Single-residue swaps in a minibinder against HisH

The target is the bacterial imidazole glycerol phosphate synthase subunit HisH: MVGVIDYGAGNIRSMVNSIVRVGMSSGVKVMVSSDVDVLSYCNKIILPGVGAFGDVMRSLKEKRLDVFIKEWIKKGNKFMGVCVGLQVLFKVGYENGTYEGLGVFDGEVVKFSKAEPIPHIGWNQIKVVNESIFLSKADEGKYFYFVHSYYAKPKNQEIINTITEYNGEEFVSSVYWENVFAVQFHPEKSHINGENVIRKFLVDF

The starting design is a minibinder of 68 residues: MEYTPKEKKKILLKEVKKYIKKFEKSKVALNVVDVKENSVTIELIFESGKILRAKITLENGKLTIKEY

This is the structural model for those sequences.
């Protein structure tokens, strides 16, 4: 049973529905919930995220999902973050103020400083820095859909799976470390390449 | 049967698992809509997009399931 966290912030329902659809087609049972006791019965968790870093963090805290996710990851349980769900894994974010994140990884979430226009919207390629079971050298140059104005700057370079370049500015497009995988792009809007990433987490991980 | 809120929730969630097993041959997803002290409301989302809603209630040690 794979849990998808629907904490109600922003318009995450499209992302949730796409993940549910991939689960159905893959023969994997998916549960949608915001209740920590319900989610504790799952063996894998997906944190979707859209909207502002601070708003997502507020919504997680209101349902005590922040404590749940940190303990989940600390215990070595399998976790995937999507878009803002990658960003909140870091210690601090600067969107619309200064907000503490989950602090799973050292680093900060910052606005594009050189690239224009902002936000980064559209299809863009990945370059593999450290291979993962989700994205390997065979995936180098594949296109995924991006829509974001902020990105994570990890302090530890070993967690970087892929990077992407946008108009002269390089940023981390995915991270992988032990039991944690997360992507900045929207796999739910990335056709077969995005579905394959979700499927690898649901089925192969 | 259930005396603490935590024990009641555990009983309710166990019954949810038992209930969804009836659909194990179907391609369904589970949405846990609401969790209250004495009840859980769920939705089964079918591949067709069809939704079956159920409320599982624990009252005076008795479990009941209402589909709608």
């Amino acid at each position: 049973m794979v849990g998808v966290i629907d904490y109600g912030a922003g318009n995450i329902r499209s992302m949730v529905n796409s993940i549910v659809r991939v689960g159905m087609s893959s023969g994997v049972k998916v549960m949608v919930s915001s209740d920590v006791d319900v989610l504790s019965y799952c063996n894998k968790i997906i944190l979707p995220g859209v909207g502002a870093f601070g708003d997502v963090m507020r919504s997680l805290k209101e349902k005590r999902l922040d404590v749940f996710i940190k303990e989940w990851i600390k215990k070595g349980n399998k976790f995937m973050g999507v878009c803002v769900g990658l960003q909140v894994l870091f210690k601090v974010g600067y969107e619309n103020g200064t907000y503490e994140g989950l602090g799973v990884f050292d680093g900060e979430v910052v606005k594009f400083s050189k690239a224009e226009p902002i936000p980064h919207i559209g299809w863009n390629q990945i370059k593999v820095v450290n291979e993962s079971i989700f994205l390997s050298k065979a995936d180098e140059g594949k296109y995924f859909y991006f829509v974001h104005s902020y990105y994570a700057k990890p302090k530890n370079q070993e967690i970087i799976n892929t990077i992407t370049e946008y108009n002269g500015e390089e940023f981390v497009s995915s991270v992988y470390w032990e039991n944690v995988f997360a992507v900045q792009f929207h796999p739910e809007k990335s056709h077969i390449n995005g579905e394959n990433v979700i499927r690898k987490f649901l089925v192969d991980f | 049967m259930e005396y603490t809120p935590k024990e009641k929730k555990k009983i309710l969630l166990k019954e949810v698992k038992k209930y969804i097993k009836k659909f194990e041959k179907s391609k369904v997803a589970l949405n846990v809509v609401d969790v209250k002290e004495n009840s859980v409301t769920i939705e089964l989302i079918f591949e067709s997009g069809k939704i079956l809603r159920a409320k599982i209630t624990l009252e005076n040690g008795k479990l009941t399931i209402k589909e709608y």

The site centres on a target strand running from Val30 to Ser33. Around it lie Asp35 in a loop, Asp37, Val38 and Tyr41 in a helix, Val20 and Met24 in another helix, and the loop residues Met1 and Lys29. In the starting design, the binder's first strand pairs with the target strand through backbone hydrogen bonds, while its first helix rests against target Asp37, Val38 and Tyr41. All structures and binding effects here are computed, so experiments might show something different. Each design makes one swap in the current lead, which is initially the starting design.

With Lys10Glu in place, predicted binding is about the same as for the current lead. Lys10, in the binder's first helix, only grazes target Tyr41, and the glutamate has no lasting contact. Binder Ala29 settles against target Met24. The tolerated charge reversal suggests that this lysine contributes little.

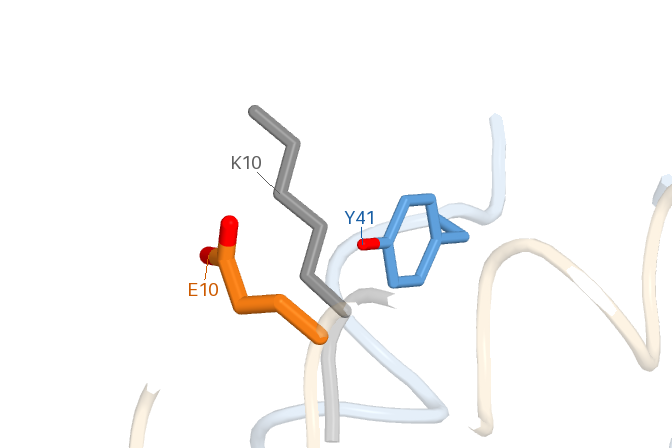
Lys10Glu is shown near target Tyr41, with the old side chain in gray, the new one in orange and the target in blue. In every panel, a dashed line is a polar contact in that particular model; the text goes by what most predictions agree on, which may be fewer bonds.

The prediction for Val32Trp is, in short, much worse. On the binder's first strand, Val32 lies against target Met31 and Val38 and shares a backbone hydrogen bond with target Val32. Tryptophan keeps these and reaches target Ser33, while binder Ala29 meets target Met24. The contacts do not explain the loss, though the indole may be too bulky here.

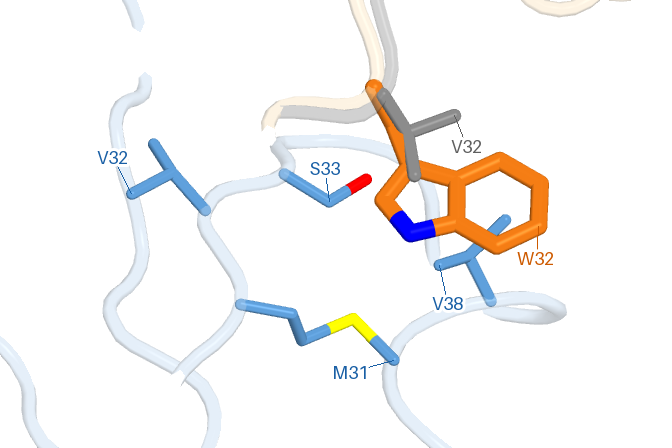
Val32Trp is shown with target Met31, Val32, Ser33 and Val38.

Relative to the current lead, Ala29Tyr seems to leave predicted complex formation unaffected. The alanine, on the binder's first strand, scarcely reaches target Val20, Met24 and Val30. Tyrosine rests against these and target Val32, and binder Ile20 gains contact with target Met1. Covering more of this hydrophobic patch brings no evident benefit, and the swap is not kept.

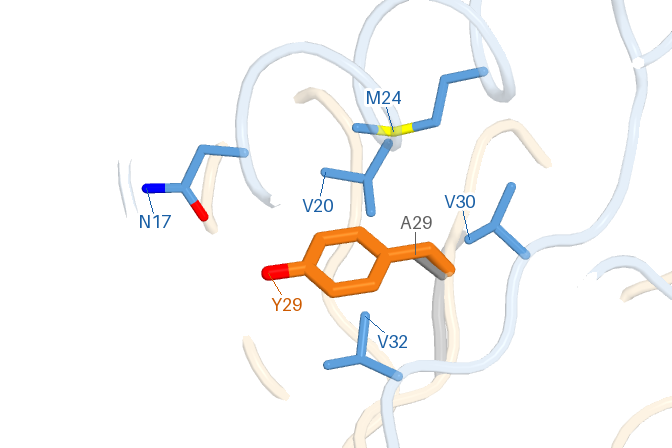
Ala29Tyr is shown with target Asn17, Val20, Met24, Val30 and Val32.

With Lys9Glu in place, binding is predicted to be far weaker. Lys9, in the binder's first helix, forms salt bridges with target Asp35 and Asp37 and lies along the latter. With glutamate, the binder cannot be placed reliably on the target. Repulsion between like charges probably replaces the former attraction.

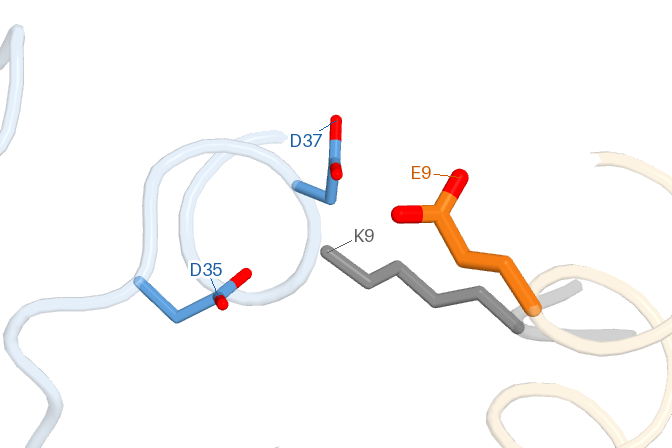
Lys9Glu is shown with target Asp35 and Asp37.

In a word, the computed effect of Glu47Asp is neutral. This binder loop residue just brushes target Met24 both before and after the swap. Aspartate keeps the negative charge on a shorter side chain, so the exact reach appears unimportant.

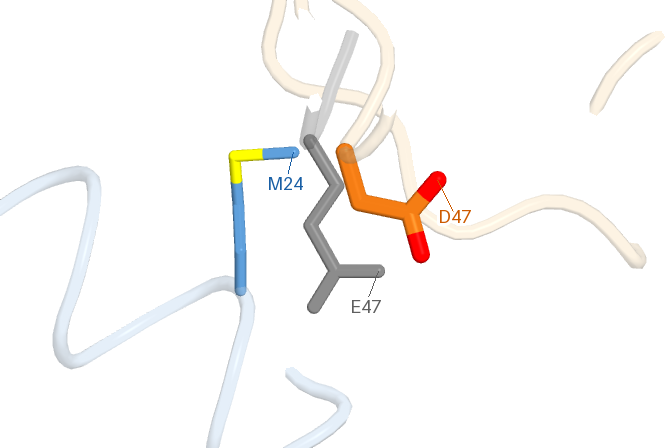
Glu47Asp is shown with target Met24.

Relative to the current lead, Val35His is predicted to disfavor complex formation. Val35, on the binder's first strand, sits against target Asp35. Histidine keeps that contact and adds a hydrogen bond, but binder Lys9 loses its salt bridge to the same aspartate. The new bond may be a poor exchange for the charge pair.

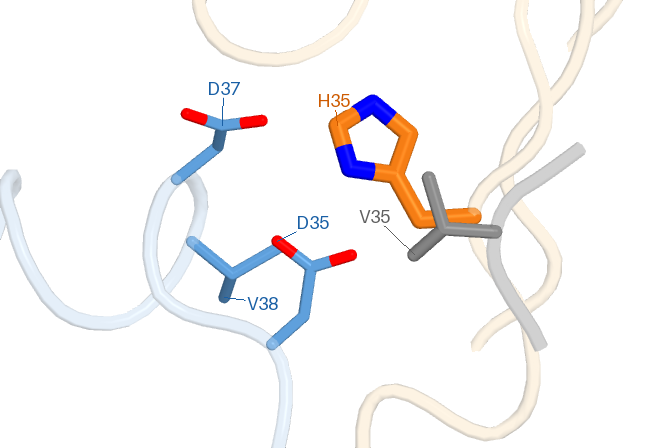
Val35His is shown with target Asp35, Asp37 and Val38.

With Lys27Glu in place, modelled binding is weaker. The lysine, in a binder loop, makes only glancing contact with target Met24, and the glutamate skims target Met24, Gly27 and Lys29. Such faint contacts do not account for the decline, which may reflect longer-range electrostatics.

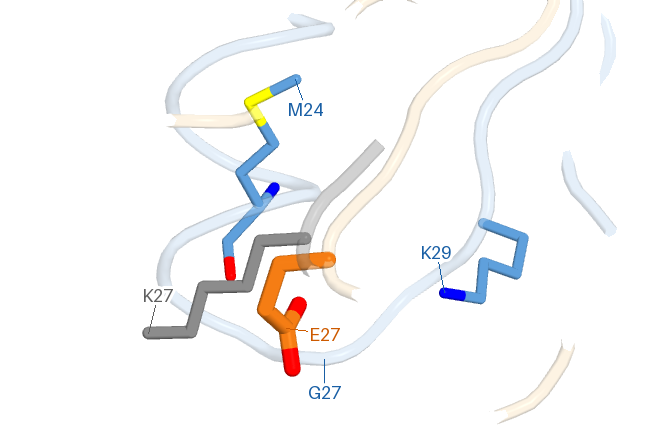
Lys27Glu is shown with target Met24, Gly27 and Lys29.

Summed up briefly, Glu47Lys is predicted to be much worse. The binder's loop glutamate hardly meets target Met24, yet lysine leaves the complex without a dependable arrangement. Since aspartate is tolerated, negative charge seems to matter here, perhaps for the binder's own fold or for attraction at a distance.

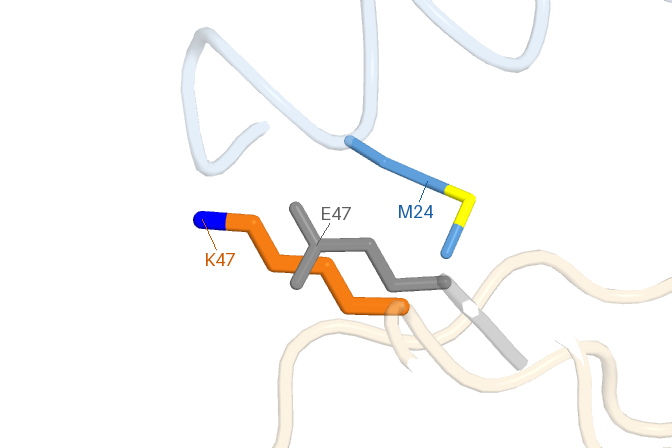
Glu47Lys is shown with target Met24.

Compared with the current lead, Ala29Phe appears to disfavor the modelled complex. Where the small strand alanine makes little contact, phenylalanine covers target Val20, Met24, Val30 and Val32. Tyrosine covers the same residues without penalty, so these contacts cannot explain the difference. Its hydroxyl may better suit a partly exposed position.

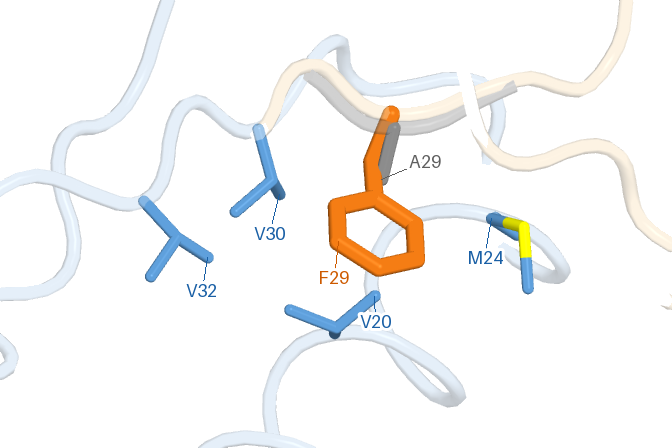
Ala29Phe is shown with target Val20, Met24, Val30 and Val32.

With Ile45Ala in place, binding is expected to be weaker. Position 45 is on the binder's second strand, and either residue has only marginal contact with target Met24. The cause may lie within the binder, where trimming a branched hydrophobic side chain could loosen the support behind the interface.

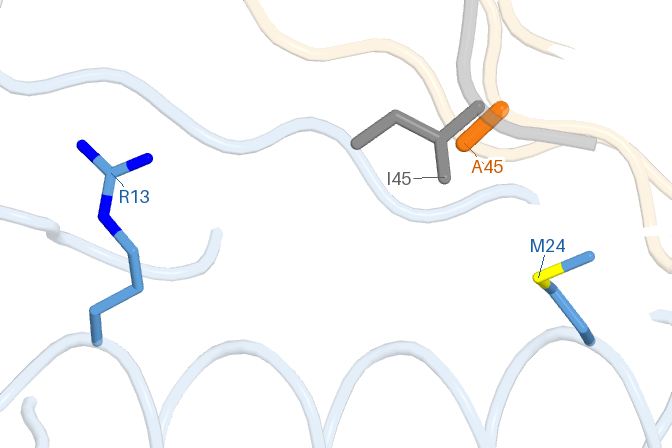
Ile45Ala is shown with target Arg13 and Met24.

The one-word prediction for Leu30Gln is worse. Leu30, on the binder's first strand, makes backbone hydrogen bonds with target Val30 and Val32 and leans on target Met31. With glutamine the binder shifts, and the new side chain lies against target Val20 and Val32. Binder Ala29 and Asn31 now bond to the backbone of target Val30, and Ala29 meets target Met24. Meanwhile binder Val32 loses target Met31 and its backbone bond to target Val32, and binder Leu13 leaves target Val38. The nonpolar leucine probably helps hold the strands in register.

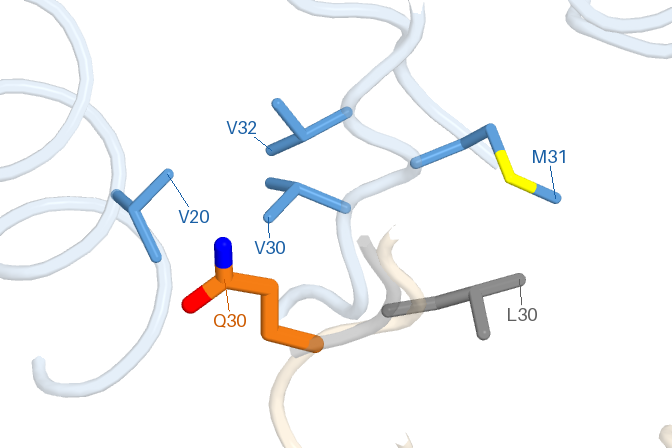
Leu30Gln is shown with target Val20, Val30, Met31 and Val32.

Relative to the current lead, Lys9His is predicted to disfavor complex formation strongly. The swap removes the helix lysine that bridges to target Asp35 and Asp37, and no trustworthy binding geometry emerges. Histidine is shorter and mostly uncharged. Together with the glutamate result, this implies that avoiding repulsion is not enough and that the site needs a positive charge within reach.

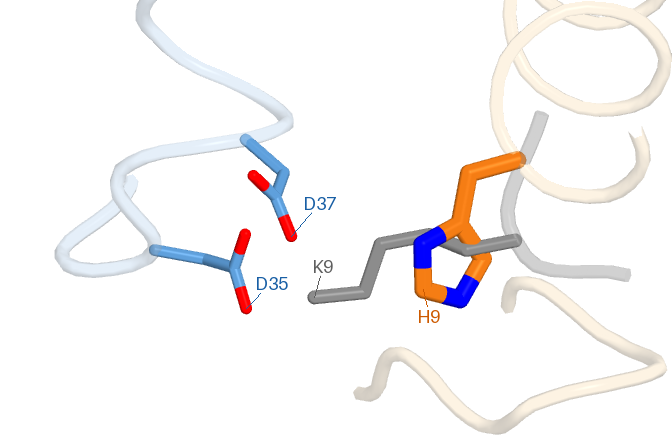
Lys9His is shown with target Asp35 and Asp37.

With Phe23Leu in place, computed binding is weaker. At this position in the binder's first helix, both side chains merely graze target Lys29, and binder Ala29 gains contact with target Met24. The interface offers no explanation, but the ring may help stabilize the binder itself.

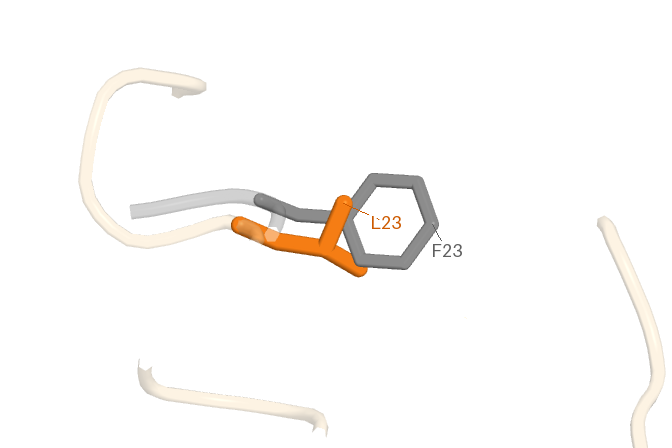
Phe23Leu is shown with no target residue near enough to be drawn.

In a word, the prediction for Leu13Ile is better. Both residues sit in the binder's first helix against target Asp37, Val38 and Tyr41, so the gain involves no new partner. Isoleucine is just as large but branches nearer the backbone, and that shape may fit this surface more closely. This design becomes the current lead.

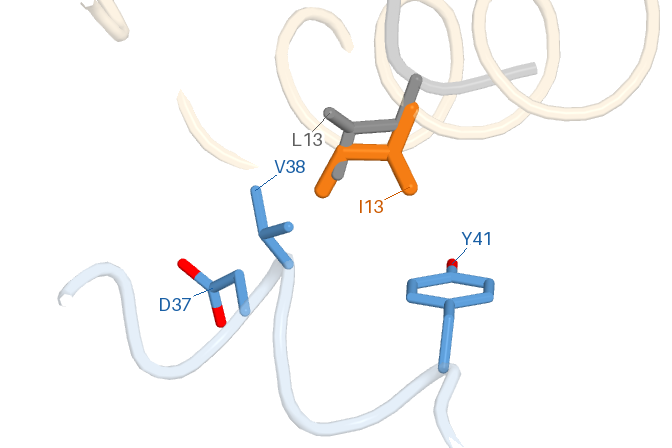
Leu13Ile is shown with target Asp37, Val38 and Tyr41.

Relative to the current lead, Ile20Trp is predicted to favor complex formation. From the binder's first helix, isoleucine only just reaches target Met1, whereas tryptophan spreads over target Met1, Lys29, Val30 and Met31. Binder Ala29 and Asn31 also come to rest on target Met24 and Val32, respectively, although binder Ser26 loses its backbone hydrogen bond to target Lys29. The surface buried by the broad indole plausibly outweighs that loss. The swap is carried forward with Leu13Ile.

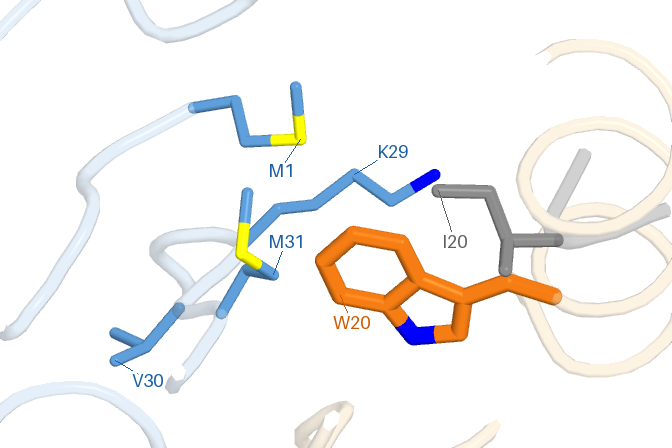
Ile20Trp is shown with target Met1, Lys29, Val30 and Met31.

With Ala29Ser in place, predicted binding is weaker than for the current lead. The strand alanine now nestles against target Met24, but serine only skirts target Val20, Met24 and Val30. A small polar side chain probably suits this nonpolar patch less well than a methyl group does. Alanine stays.

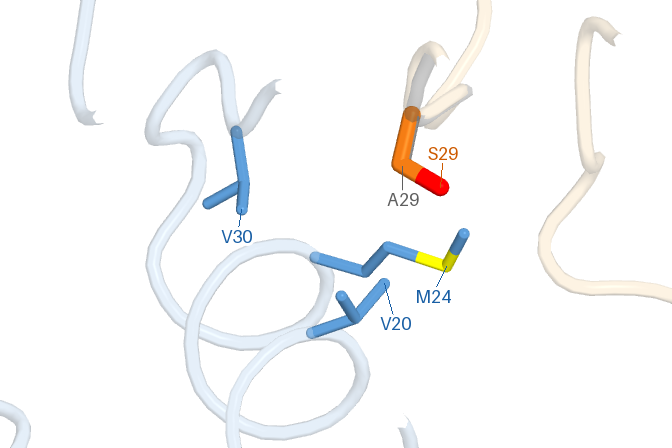
Ala29Ser is shown with target Val20, Met24 and Val30.

Put briefly, the computed outcome of Val35Tyr is much worse. The strand valine fits against target Asp35, while tyrosine retains only a trace of that contact. Histidine is also unfavorable here, which suggests that a compact side chain suits this position better than a ring.

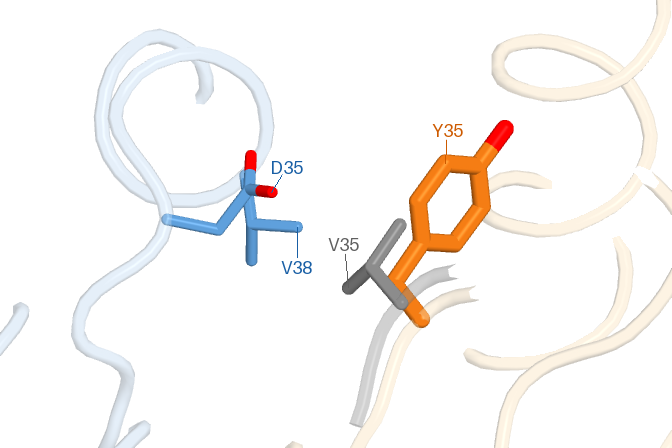
Val35Tyr is shown with target Asp35 and Val38.

Against the current lead, Lys17Trp seems to favor formation of the modelled complex. Lys17, in the binder's first helix, lies against target Tyr41 and forms no salt bridge with the target. Tryptophan keeps Tyr41 and extends to target Met1, Met31 and Val38, while binder Val32 gives up contact with target Met31 and Ser33. A large aromatic group probably matches this hydrophobic surface better than a flexible charged chain. The swap is kept.

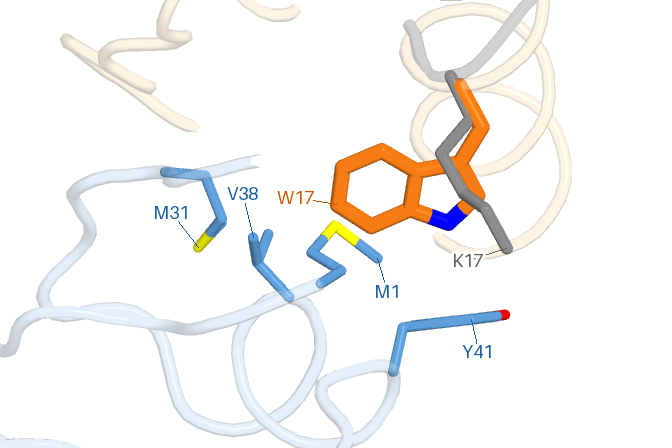
Lys17Trp is shown with target Met1, Met31, Val38 and Tyr41.

The best design overall is Leu13Ile + Lys17Trp + Ile20Trp, which has a confidently modelled interface and is predicted to bind far better than the starting design. Its sequence is: MEYTPKEKKKILIKEVWKYWKKFEKSKVALNVVDVKENSVTIELIFESGKILRAKITLENGKLTIKEY

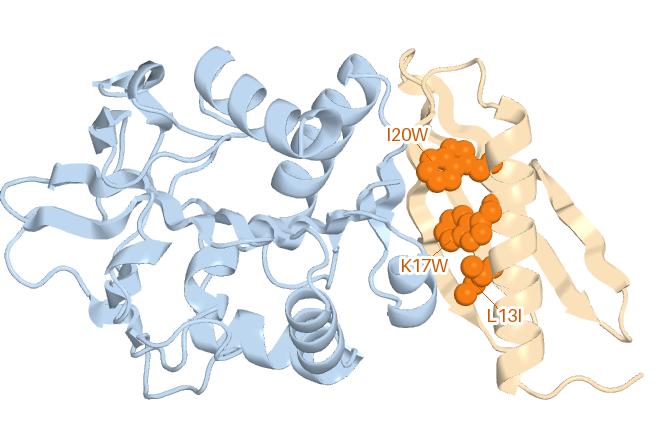
The whole final complex is shown with the target in pale blue, the binder in pale orange and the side chains that differ from the start as orange spheres.

For this target, the predictions favor a binder that combines a charge anchor, a paired strand and a hydrophobic helix face. The anchor is a long, positive side chain at binder position 9, facing target Asp35 and Asp37. On the strand, binder Leu30 and Val32 carry the backbone pairing, flanked by a small nonpolar Ala29 against target Met24 and a compact Val35 beside target Asp35. On the helix, isoleucine at 13 and tryptophans at 17 and 20 cover the surface formed by target Met1, Met31, Val38 and Tyr41.

The predictions disfavor removing the positive charge at binder position 9, placing rings at 32 or 35, and putting glutamine at 30 or serine at 29, where aromatic residues also bring no gain. They also favor keeping binder Phe23, Lys27, Ile45 and an acidic residue at 47, despite their slight contact with the target. Among the positions tried, added bulk is predicted to help only at 17 and 20, where the helix faces the target's methionines.